Mutants of a nanobody designed against Immunity protein 22

The starting design is a nanobody modelled with all three CDR loops against Immunity protein 22 from Enterobacteriaceae, covering a patch of strands and the loops beside it. Every structure and outcome here is a computed prediction, and none comes from an experiment.

Target sequence: MSRDFSVYLHAAKMPAPPAWRAEIKQQGFACDLDDDFDPLTFSGFLPCPVEEKISGFEYYARELDDDDFAELDGVQPFNYSITFCAGSRPAETMAALAAASCLAKLSGGVLYDFYSGEMILAEHAVEWAKSQTA

Starting design: ELQLVESGGGLVQAGGSLTVSCAASGRTSSILVMAWSRQAPGKERELVAGIDLDGTTKYADTVKGRFTISRDNAKNTLYLQMNSLKPEDTAMYYCAALALPPSPRGGPQRYWGQGTQVTVSG

Predicted complex (target, then binder):
């Protein structure tokens, strides 16, 4: 069964892919994000090898539509979502957890786990992700 | 689903105070923003106050300094404390929430309560 996550963030806080890759390694995740892409426009499979074995996830960047939010404009903290769709293999889930959690941490955004329905704040995202891979 | 139920409306004299409440139930862990809007007879609905996840607040200029929005996350309840009420504050007050969708295919969705009437006389 696939495992899906989203990170909701402000586009101005999107890290450069090399910094994102570096944070994944700094936090001790055993995966290596492909950093040659535009994080606000890319869609498709994003390689993130785990211990040099092929791994990764489907990546979807999406600008959030604010037509329905006009009355809440100025209170809405995010204008972008990044969705990570991992396959059922543990390496694929781990790659998605590492990437999504580090993105949430770096951007100050929120991570949303569609499986559990839980929203995870940026300061807890990496610890939460490590708890999911044990 | 996410459901919002307002309470606490009523009749109050000008210069008085009133607190309205909004109880949220269901998918409350997905809420990003909660807000109060109001609609007076013959007028368009307008944002009164909003509060996001980290407690950052926003107020309409017409209520700033008189109204206070707050949120009790443990009870999933939103409050609006209204002080120094004026006849112009007479309106149906609606609770609103912006919440994350139940599936990755959708975007955030807006939810509304049924409203609670506040009437300021005098």
């Amino acid at each position: 069964m696939s495992r899906d996550f989203s990170v909701y963030l402000h586009a101005a806080k999107m890290p450069a892919p090399p910094a994102w890759r570096a944070e994944i390694k700094q936090q001790g995740f055993a995966c290596d994000l492909d950093d040659d892409f535009d994080p606000l426009t890319f869609s498709g499979f994003l390689p993130c090898p785990v211990e040099e074995k092929i791994s990764g996830f489907e990546y979807y960047a999406r600008e959030l539509d604010d037509d329905d939010f006009a009355e809440l404009d100025g209170v809405q903290p995010f204008n972008y979502s990044i969705t990570f769709c991992a396959g059922s293999r543990p390496a694929e889930t781990m790659a998605a957890l590492a990437a999504a959690s580090c993105l949430a941490k770096l951007s100050g955004g929120v991570l949303y786990d569609f499986y559990s329905g839980e929203m995870i704040l940026a300061e807890h995202a990496v610890e939460w992700a490590k708890s999911q891979t044990a | 689903e996410l459901q919002l139920v307002e309470s606490g409306g009523g009749l109050v004299q000008a210069g008085g105070s009133l607190t309205v409440s909004c109880a949220a139930s269901g998918r409350t862990s997905s809420i990003l923003v909660m807000a109060w809007s109001r609609q007076a007879p013959g007028k368009e609905r307008e944002l009164v106050a909003g509060i996001d996840l980290d407690g950052t607040t926003k107020y309409a200029d017409t209520v700033k300094g008189r109204f206070t929005i707050s949120r009790d996350n443990a009870k999933n309840t939103l409050y609006l404390q209204m002080n120094s009420l004026k006849p112009e504050d007479t309106a149906m007050y609606y609770c609103a929430a912006l919440a994350l969708p139940p599936s990755p295919r959708g975007g955030p969705q807006r939810y509304w309560g049924q409203g609670t009437q506040v009437t300021v006389s005098g």

Numbering is sequential along each chain and follows no antibody scheme. In the binder's CDR3, Leu100 rests on target Tyr8, Tyr112 and Met119, while Pro104 meets target Asp4 and Phe114. CDR1, CDR2, both ends of CDR3 and part of the framework lie along the target loop from Leu64 to Phe78. Each mutant is made from, and compared with, the best design so far, called the template.

1. Does S29H+G50F compromise binding? Prediction: No, binding is intact, and the starting design remains the template. In CDR1, His29 lacks the hydrogen bond that Ser29 makes to the backbone of target Gly117. In CDR2, Phe50 covers target Val75, which glycine only grazes, but binder Lys58 loses target Gly74 and Val75. The gains and losses may cancel.

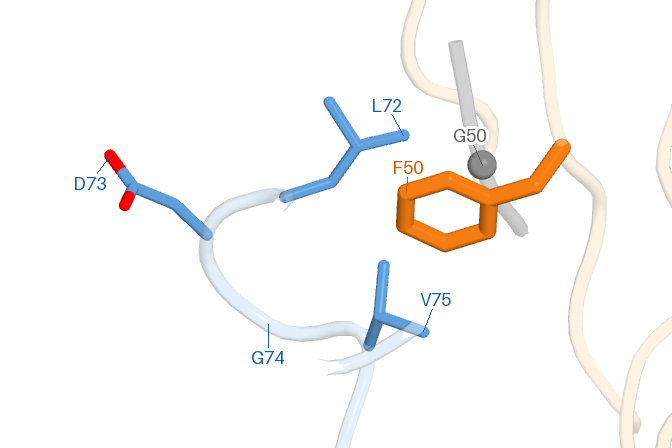
G50F, with the old residue in gray, the new one in orange, and target Leu72, Asp73, Gly74 and Val75 in blue. Only one of the repeated predictions is pictured each time, with dashes for its possible hydrogen bonds; a bond that most other predictions lack is treated as absent in the text.

2. Could L100K+S103Y weaken the interaction with the target? Prediction: Yes, it likely weakens it greatly, so the template stays. Binder Leu100 sits among target Tyr8, Tyr112 and Met119, whereas Ser103 just brushes target Phe114. The mutant cannot be placed reliably, so its contacts are unknown. Burying a charge in a hydrophobic patch is a plausible cause, though the bulky tyrosine may contribute.

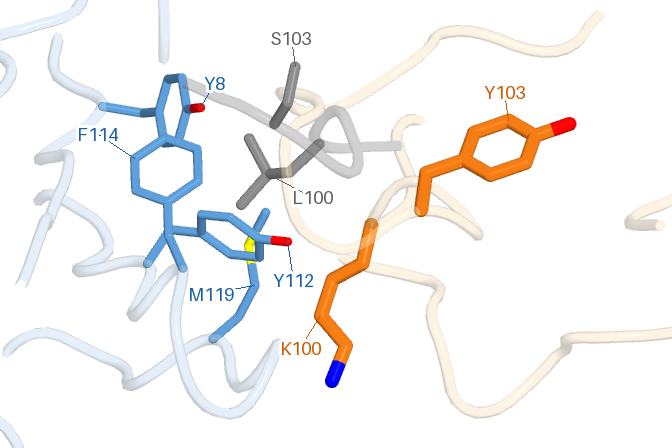
L100K+S103Y beside target Tyr8, Tyr112, Phe114 and Met119.

3. Would P108L make the binder better? Prediction: Probably, yes, and this mutant becomes the template. In CDR3, Leu108 keeps the proline's contact with target Leu64 and also reaches target Tyr8, which binder Pro101 now meets too. The longer, more flexible side chain seems to fill the hydrophobic space between the target's loop and strand.

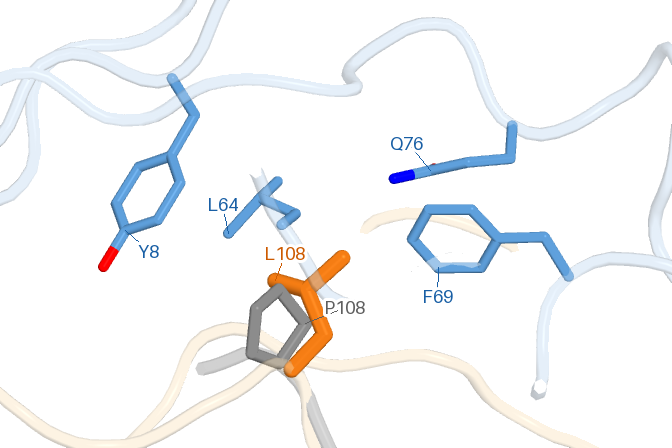
P108L among target Tyr8, Leu64, Phe69 and Gln76.

4. Is the R110K mutant a stronger binder than the template, or a weaker one? Prediction: Neither; it binds equivalently, and Arg110 stays. This CDR3 arginine forms a salt bridge with target Asp68 and touches target Phe69. Lysine gives up the aromatic contact but pairs with both target Asp66 and Asp68, apparently an even trade.

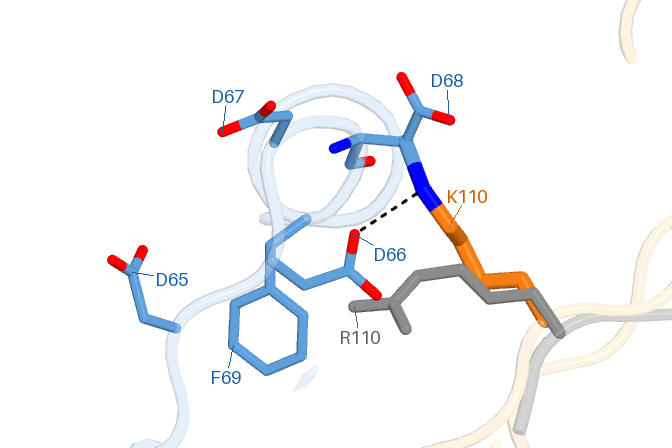
R110K along the target stretch from Asp65 to Phe69.

5. Is S29A+K58R deleterious to binding? Prediction: No, it is neutral, and the template is unchanged. Binder Ser29 now only skims target Gly117 and Met119, and alanine does the same. In CDR2, Lys58 lies against target Gly74 and Val75, while arginine makes glancing contact with target Asp73 and Val75. The looser fit carries no evident cost in this pair.

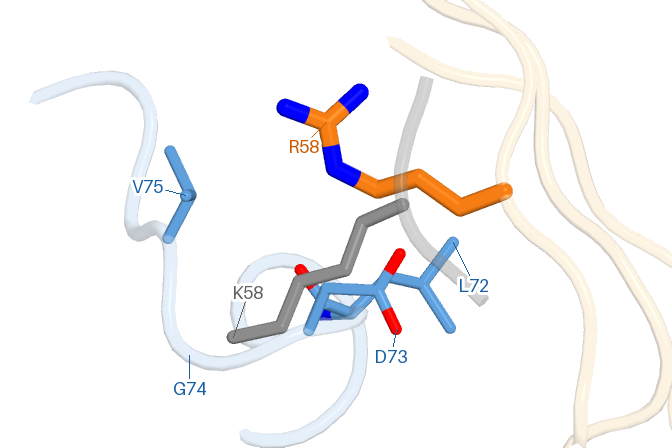
K58R near target Leu72, Asp73, Gly74 and Val75.

6. Does D52N compromise binding? Prediction: It doesn't; it strengthens it, and D52N joins the template. In CDR2, Asp52 hardly reaches target Val75, but Asn52 settles against it and hydrogen-bonds to its backbone. An amide can donate a hydrogen bond where a carboxylate cannot, and is easier to bury, which probably explains the gain. The backbone of framework Leu47 also gains a hydrogen bond to target Glu71.

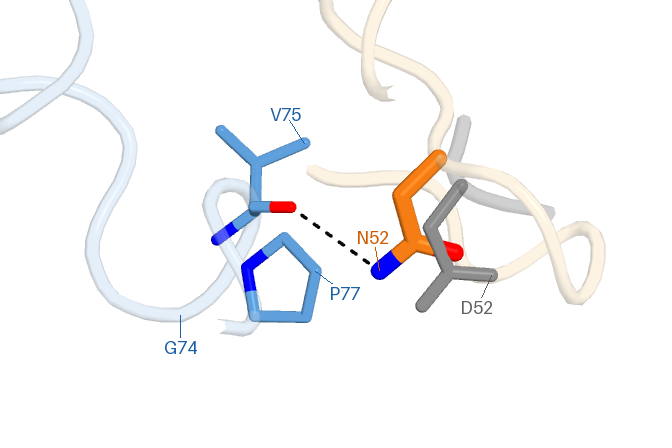
D52N beside target Gly74, Val75 and Pro77.

7. Could P101R+L108V weaken the interaction? Prediction: Yes, it likely weakens it severely, and neither mutation is kept. Binder Pro101 leans on target Tyr8, whereas Arg101 leaves that ring and only grazes target Phe114. Val108 still meets target Leu64, as leucine does. Elsewhere, binder Arg27 loses its hydrogen bond to target Tyr112. Removing the proline may reshape CDR3, but the two mutations' effects cannot be separated.

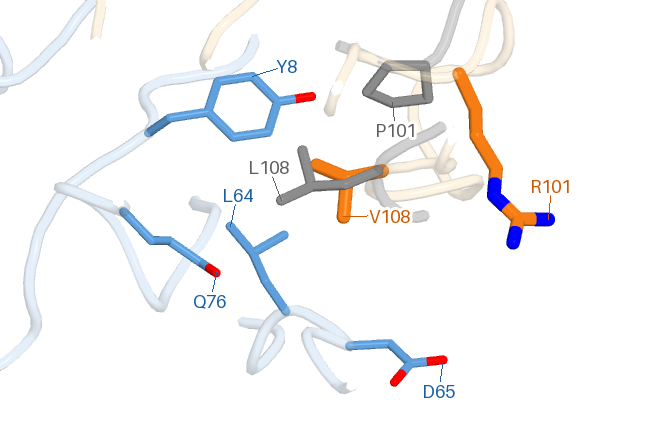
P101R+L108V with target Tyr8, Leu64, Asp65 and Gln76.

8. Would D54F+L98N make the binder better? Prediction: Probably, yes, and both mutations enter the template. In CDR2, Asp54 has no lasting partner, but Phe54 lies against target Pro77 and Phe78, and neighbouring Leu53 gains the same contacts. In CDR3, Asn98 retains the leucine's contact with target Phe69 and drops target Gln76. The new hydrophobic cluster is an appealing explanation, although neither mutation is tested alone.

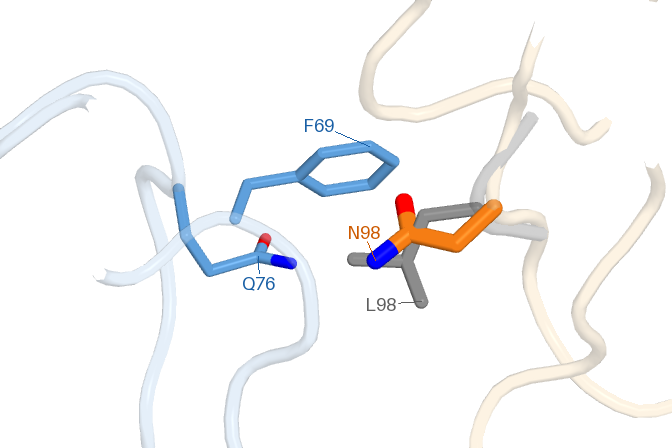
L98N next to target Phe69 and Gln76.

9. Is L53Y+P101L a stronger binder than the template, or a weaker one? Prediction: A much weaker one, so the template holds. Binder Leu53 spans target Pro77, Phe78 and Met119; tyrosine keeps only the methionine and turns toward target Leu121. Leu101 exchanges the proline's packing against target Tyr8 for a hydrogen bond from its own backbone. Either the disturbed CDR2 cluster or a less rigid CDR3 could be responsible.

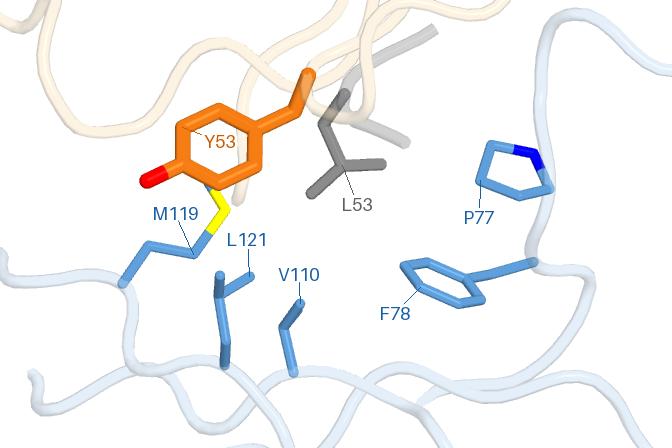
L53Y among target Pro77, Phe78, Val110, Met119 and Leu121.

10. Is R110S deleterious to binding? Prediction: No, it is neutral, and the template keeps arginine. Ser110 replaces the salt bridge to target Asp68 with a hydrogen bond, and binder Asn98 gains one to target Gln76. Together with the lysine result, this suggests that the position is tolerant and its positive charge dispensable.

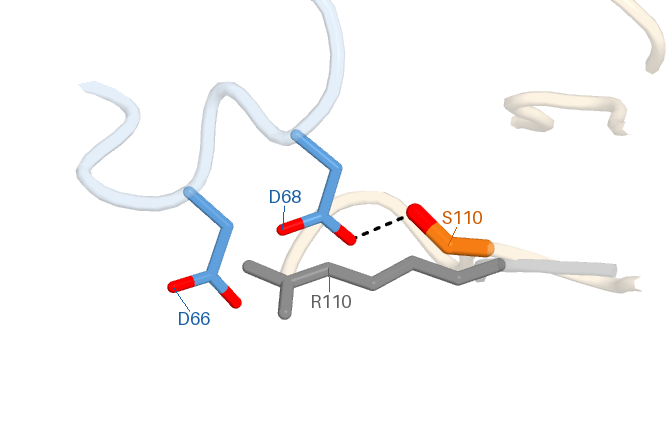
R110S near target Asp66 and Asp68.

11. Does G50I compromise binding? Prediction: Yes, binding is badly compromised, and Gly50 stays. Isoleucine presses on target Leu72 and Val75, which glycine scarcely reaches, but binder Val33 loses target Val75 and Gln76. The branched side chain may wedge the target loop away from CDR1. Size alone is an incomplete explanation, since Phe50 is tolerated alongside S29H in the starting design.

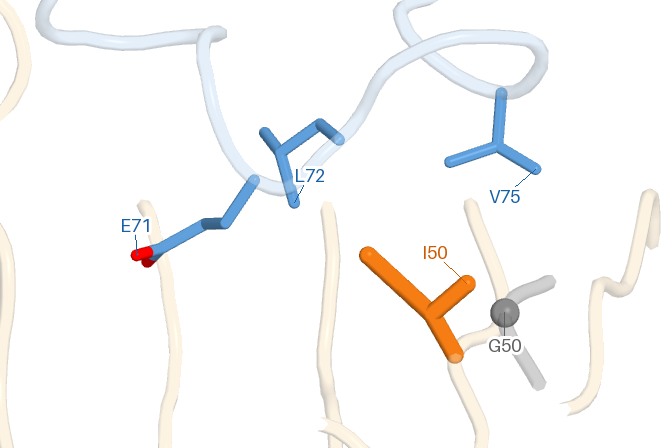
G50I beside target Glu71, Leu72 and Val75.

12. Could G106Y weaken the interaction? Prediction: Unlikely; it should stay similar, and the template is retained. Glycine and tyrosine both hydrogen-bond to target Arg62 through the CDR3 backbone. The added ring finds no partner of its own, which may be why it matters so little.

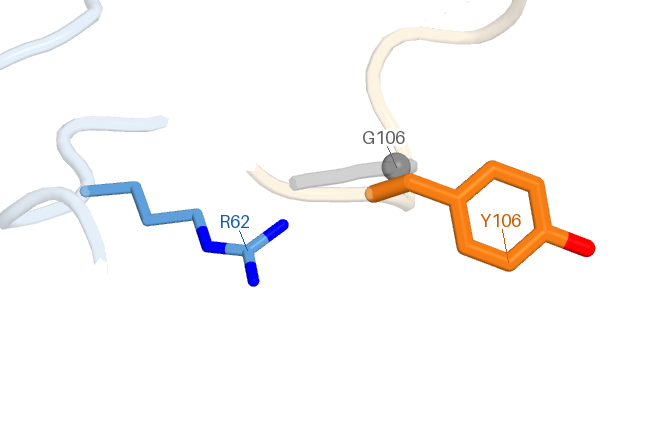
G106Y with target Arg62.

13. Would G50Y make the binder better? Prediction: Probably not; it looks far worse and is set aside. Tyr50 makes fuller contact with target Val75 than glycine does, yet binder Ala35 and Leu47 lose target Phe69, and Val33 loses target Gln76. As with isoleucine, the current template seems unable to accept bulk here without shifting the target loop.

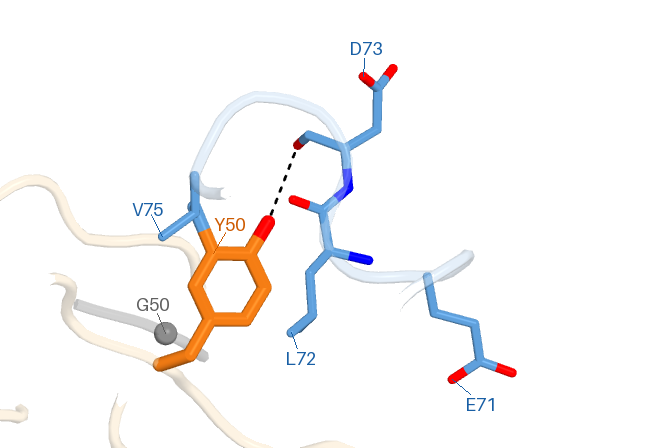
G50Y near target Glu71, Leu72, Asp73 and Val75.

14. Is N52G+P104T a stronger binder than the template, or a weaker one? Prediction: A far weaker one, and the template stands. Gly52 forfeits the asparagine's packing and hydrogen bond at target Val75. Thr104 keeps the proline's partners, target Asp4 and Phe114, and adds target Thr83, but lacks the ring that restrains the backbone. The lost amide is a likely cause, and a looser CDR3 may share the blame.

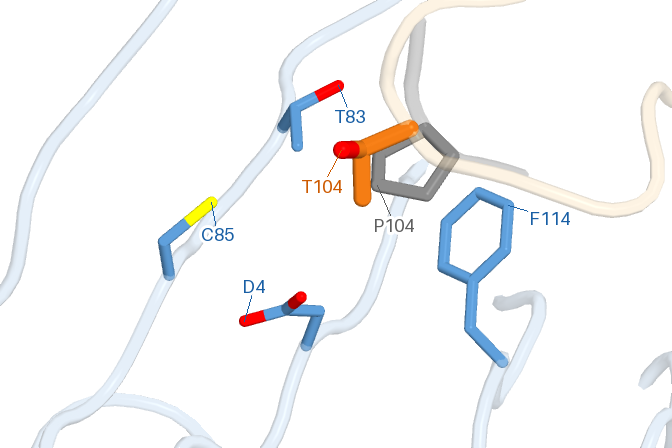
P104T among target Asp4, Thr83, Cys85 and Phe114.

15. Is L53F deleterious to binding? Prediction: Yes, deleterious, so Leu53 stays. Phenylalanine keeps target Met119 but trades target Pro77 and Phe78 for Val110 and Leu121 on the target's strands. Tyrosine shifts in much the same way, suggesting that an aromatic ring fits poorly where leucine bridges loop and strand.

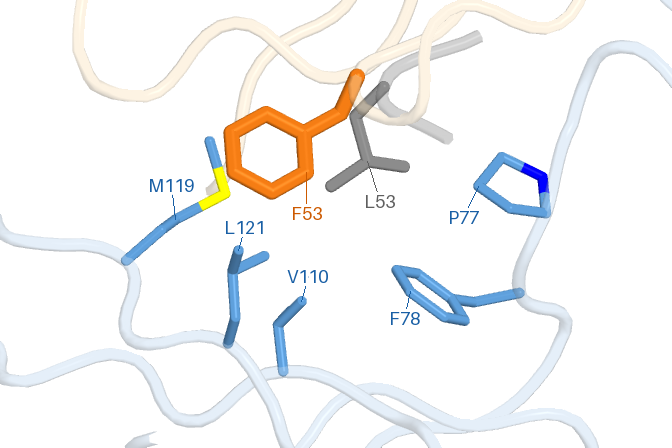
L53F with target Pro77, Phe78, Val110, Met119 and Leu121.

16. Does S29F compromise binding? Prediction: Yes, heavily, and it is not carried forward. Binder Ser29 lightly touches target Gly117 and Met119, while Phe29 finds no stable contact. Farther away, binder Val33, Ala35 and Leu47 all lose target Phe69, hinting at a changed seating. The local contacts do not explain so large a drop, especially as histidine and alanine are tolerated in earlier pairs.

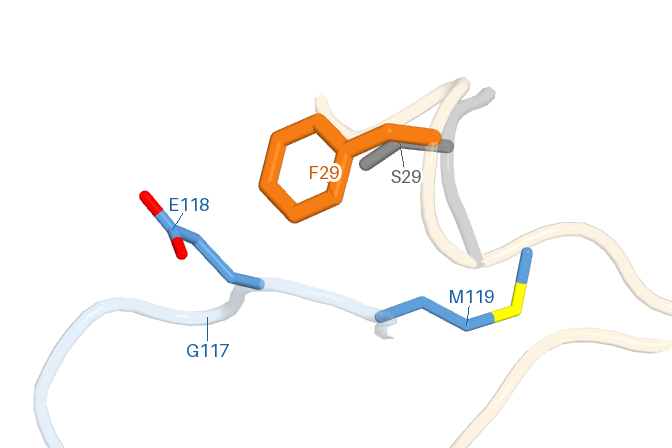
S29F near target Gly117, Glu118 and Met119.

17. Could L53F+R110K weaken the interaction? Prediction: Yes, it likely weakens it, and the template is unchanged. Lys110 preserves the salt bridge with target Asp68, while Phe53 again leaves target Pro77 and Phe78 and sits on target Met119 and Leu121. The single mutants point to L53F as the probable cause.

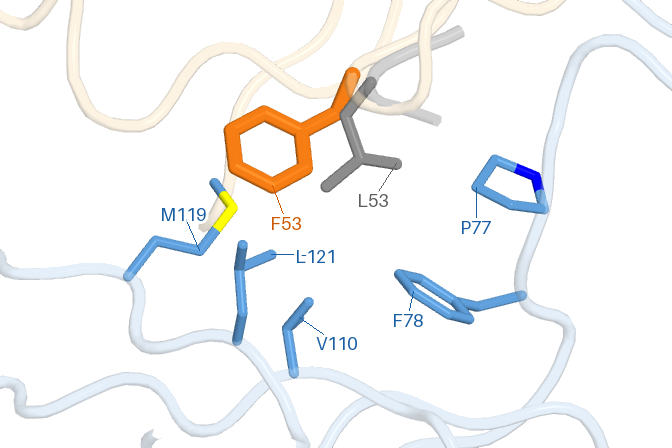
L53F beside target Pro77, Phe78, Val110, Met119 and Leu121.

18. Would P104L make the binder better? Prediction: Probably not; it looks much worse, so Pro104 stays. Leucine holds on to target Phe114 but loses target Asp4, and binder Val33, Ala35 and Leu47 part from target Phe69. Proline may set a CDR3 shape that positions the wider interface, which would also fit the result for the Thr104 pair.

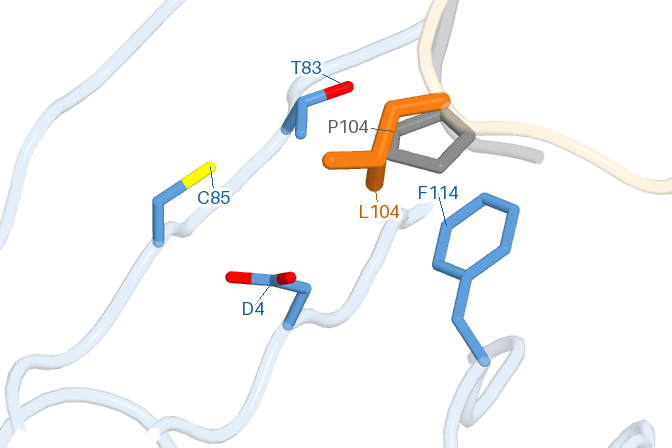
P104L among target Asp4, Thr83, Cys85 and Phe114.

The best design is mutant 8, which carries D52N+D54F+L98N+P108L and is predicted to bind far better than the starting design.

Final design: ELQLVESGGGLVQAGGSLTVSCAASGRTSSILVMAWSRQAPGKERELVAGINLFGTTKYADTVKGRFTISRDNAKNTLYLQMNSLKPEDTAMYYCAANALPPSPRGGLQRYWGQGTQVTVSG

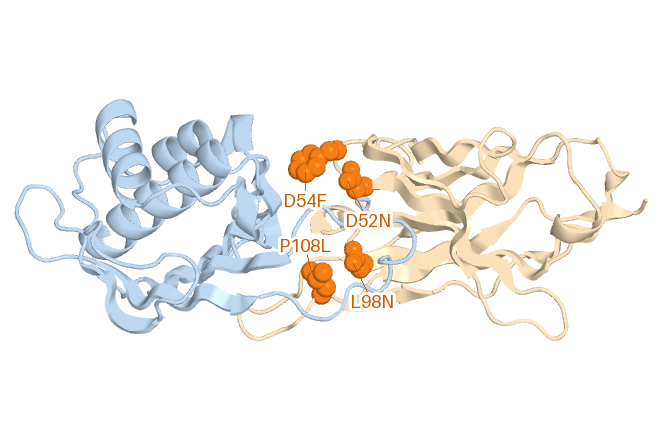
The whole final complex, with the target in pale blue, the binder in pale orange, and side chains that differ from the start as orange spheres.

On this target's strands, the predictions favor a hydrophobic, proline-braced CDR3: Leu100 against target Tyr8, Tyr112 and Met119, Pro101 against target Tyr8, and Pro104 against target Asp4 and Phe114. Along the target's long loop, they favor leucine at binder position 108 beside target Leu64, a neutral amide at 52 bonding to the backbone of target Val75, and leucine at 53 linking target Pro77 and Phe78 to Met119. Binder Phe54 and Asn98 are favored as a pair, and the evidence for Leu100 and Pro101 likewise comes from double mutants.

The predictions tolerate the changes tried at binder positions 58, 106 and 110. They disfavor aromatic rings at 53, replacement of Pro104 and, in the final design, phenylalanine at 29 or bulk at 50. A charge at 100 and loss of Pro101 also look risky. Several of the poorest mutants pull binder Val33, Ala35 or Leu47 away from target Phe69, so a new contact appears to be worth little if it unseats that ring.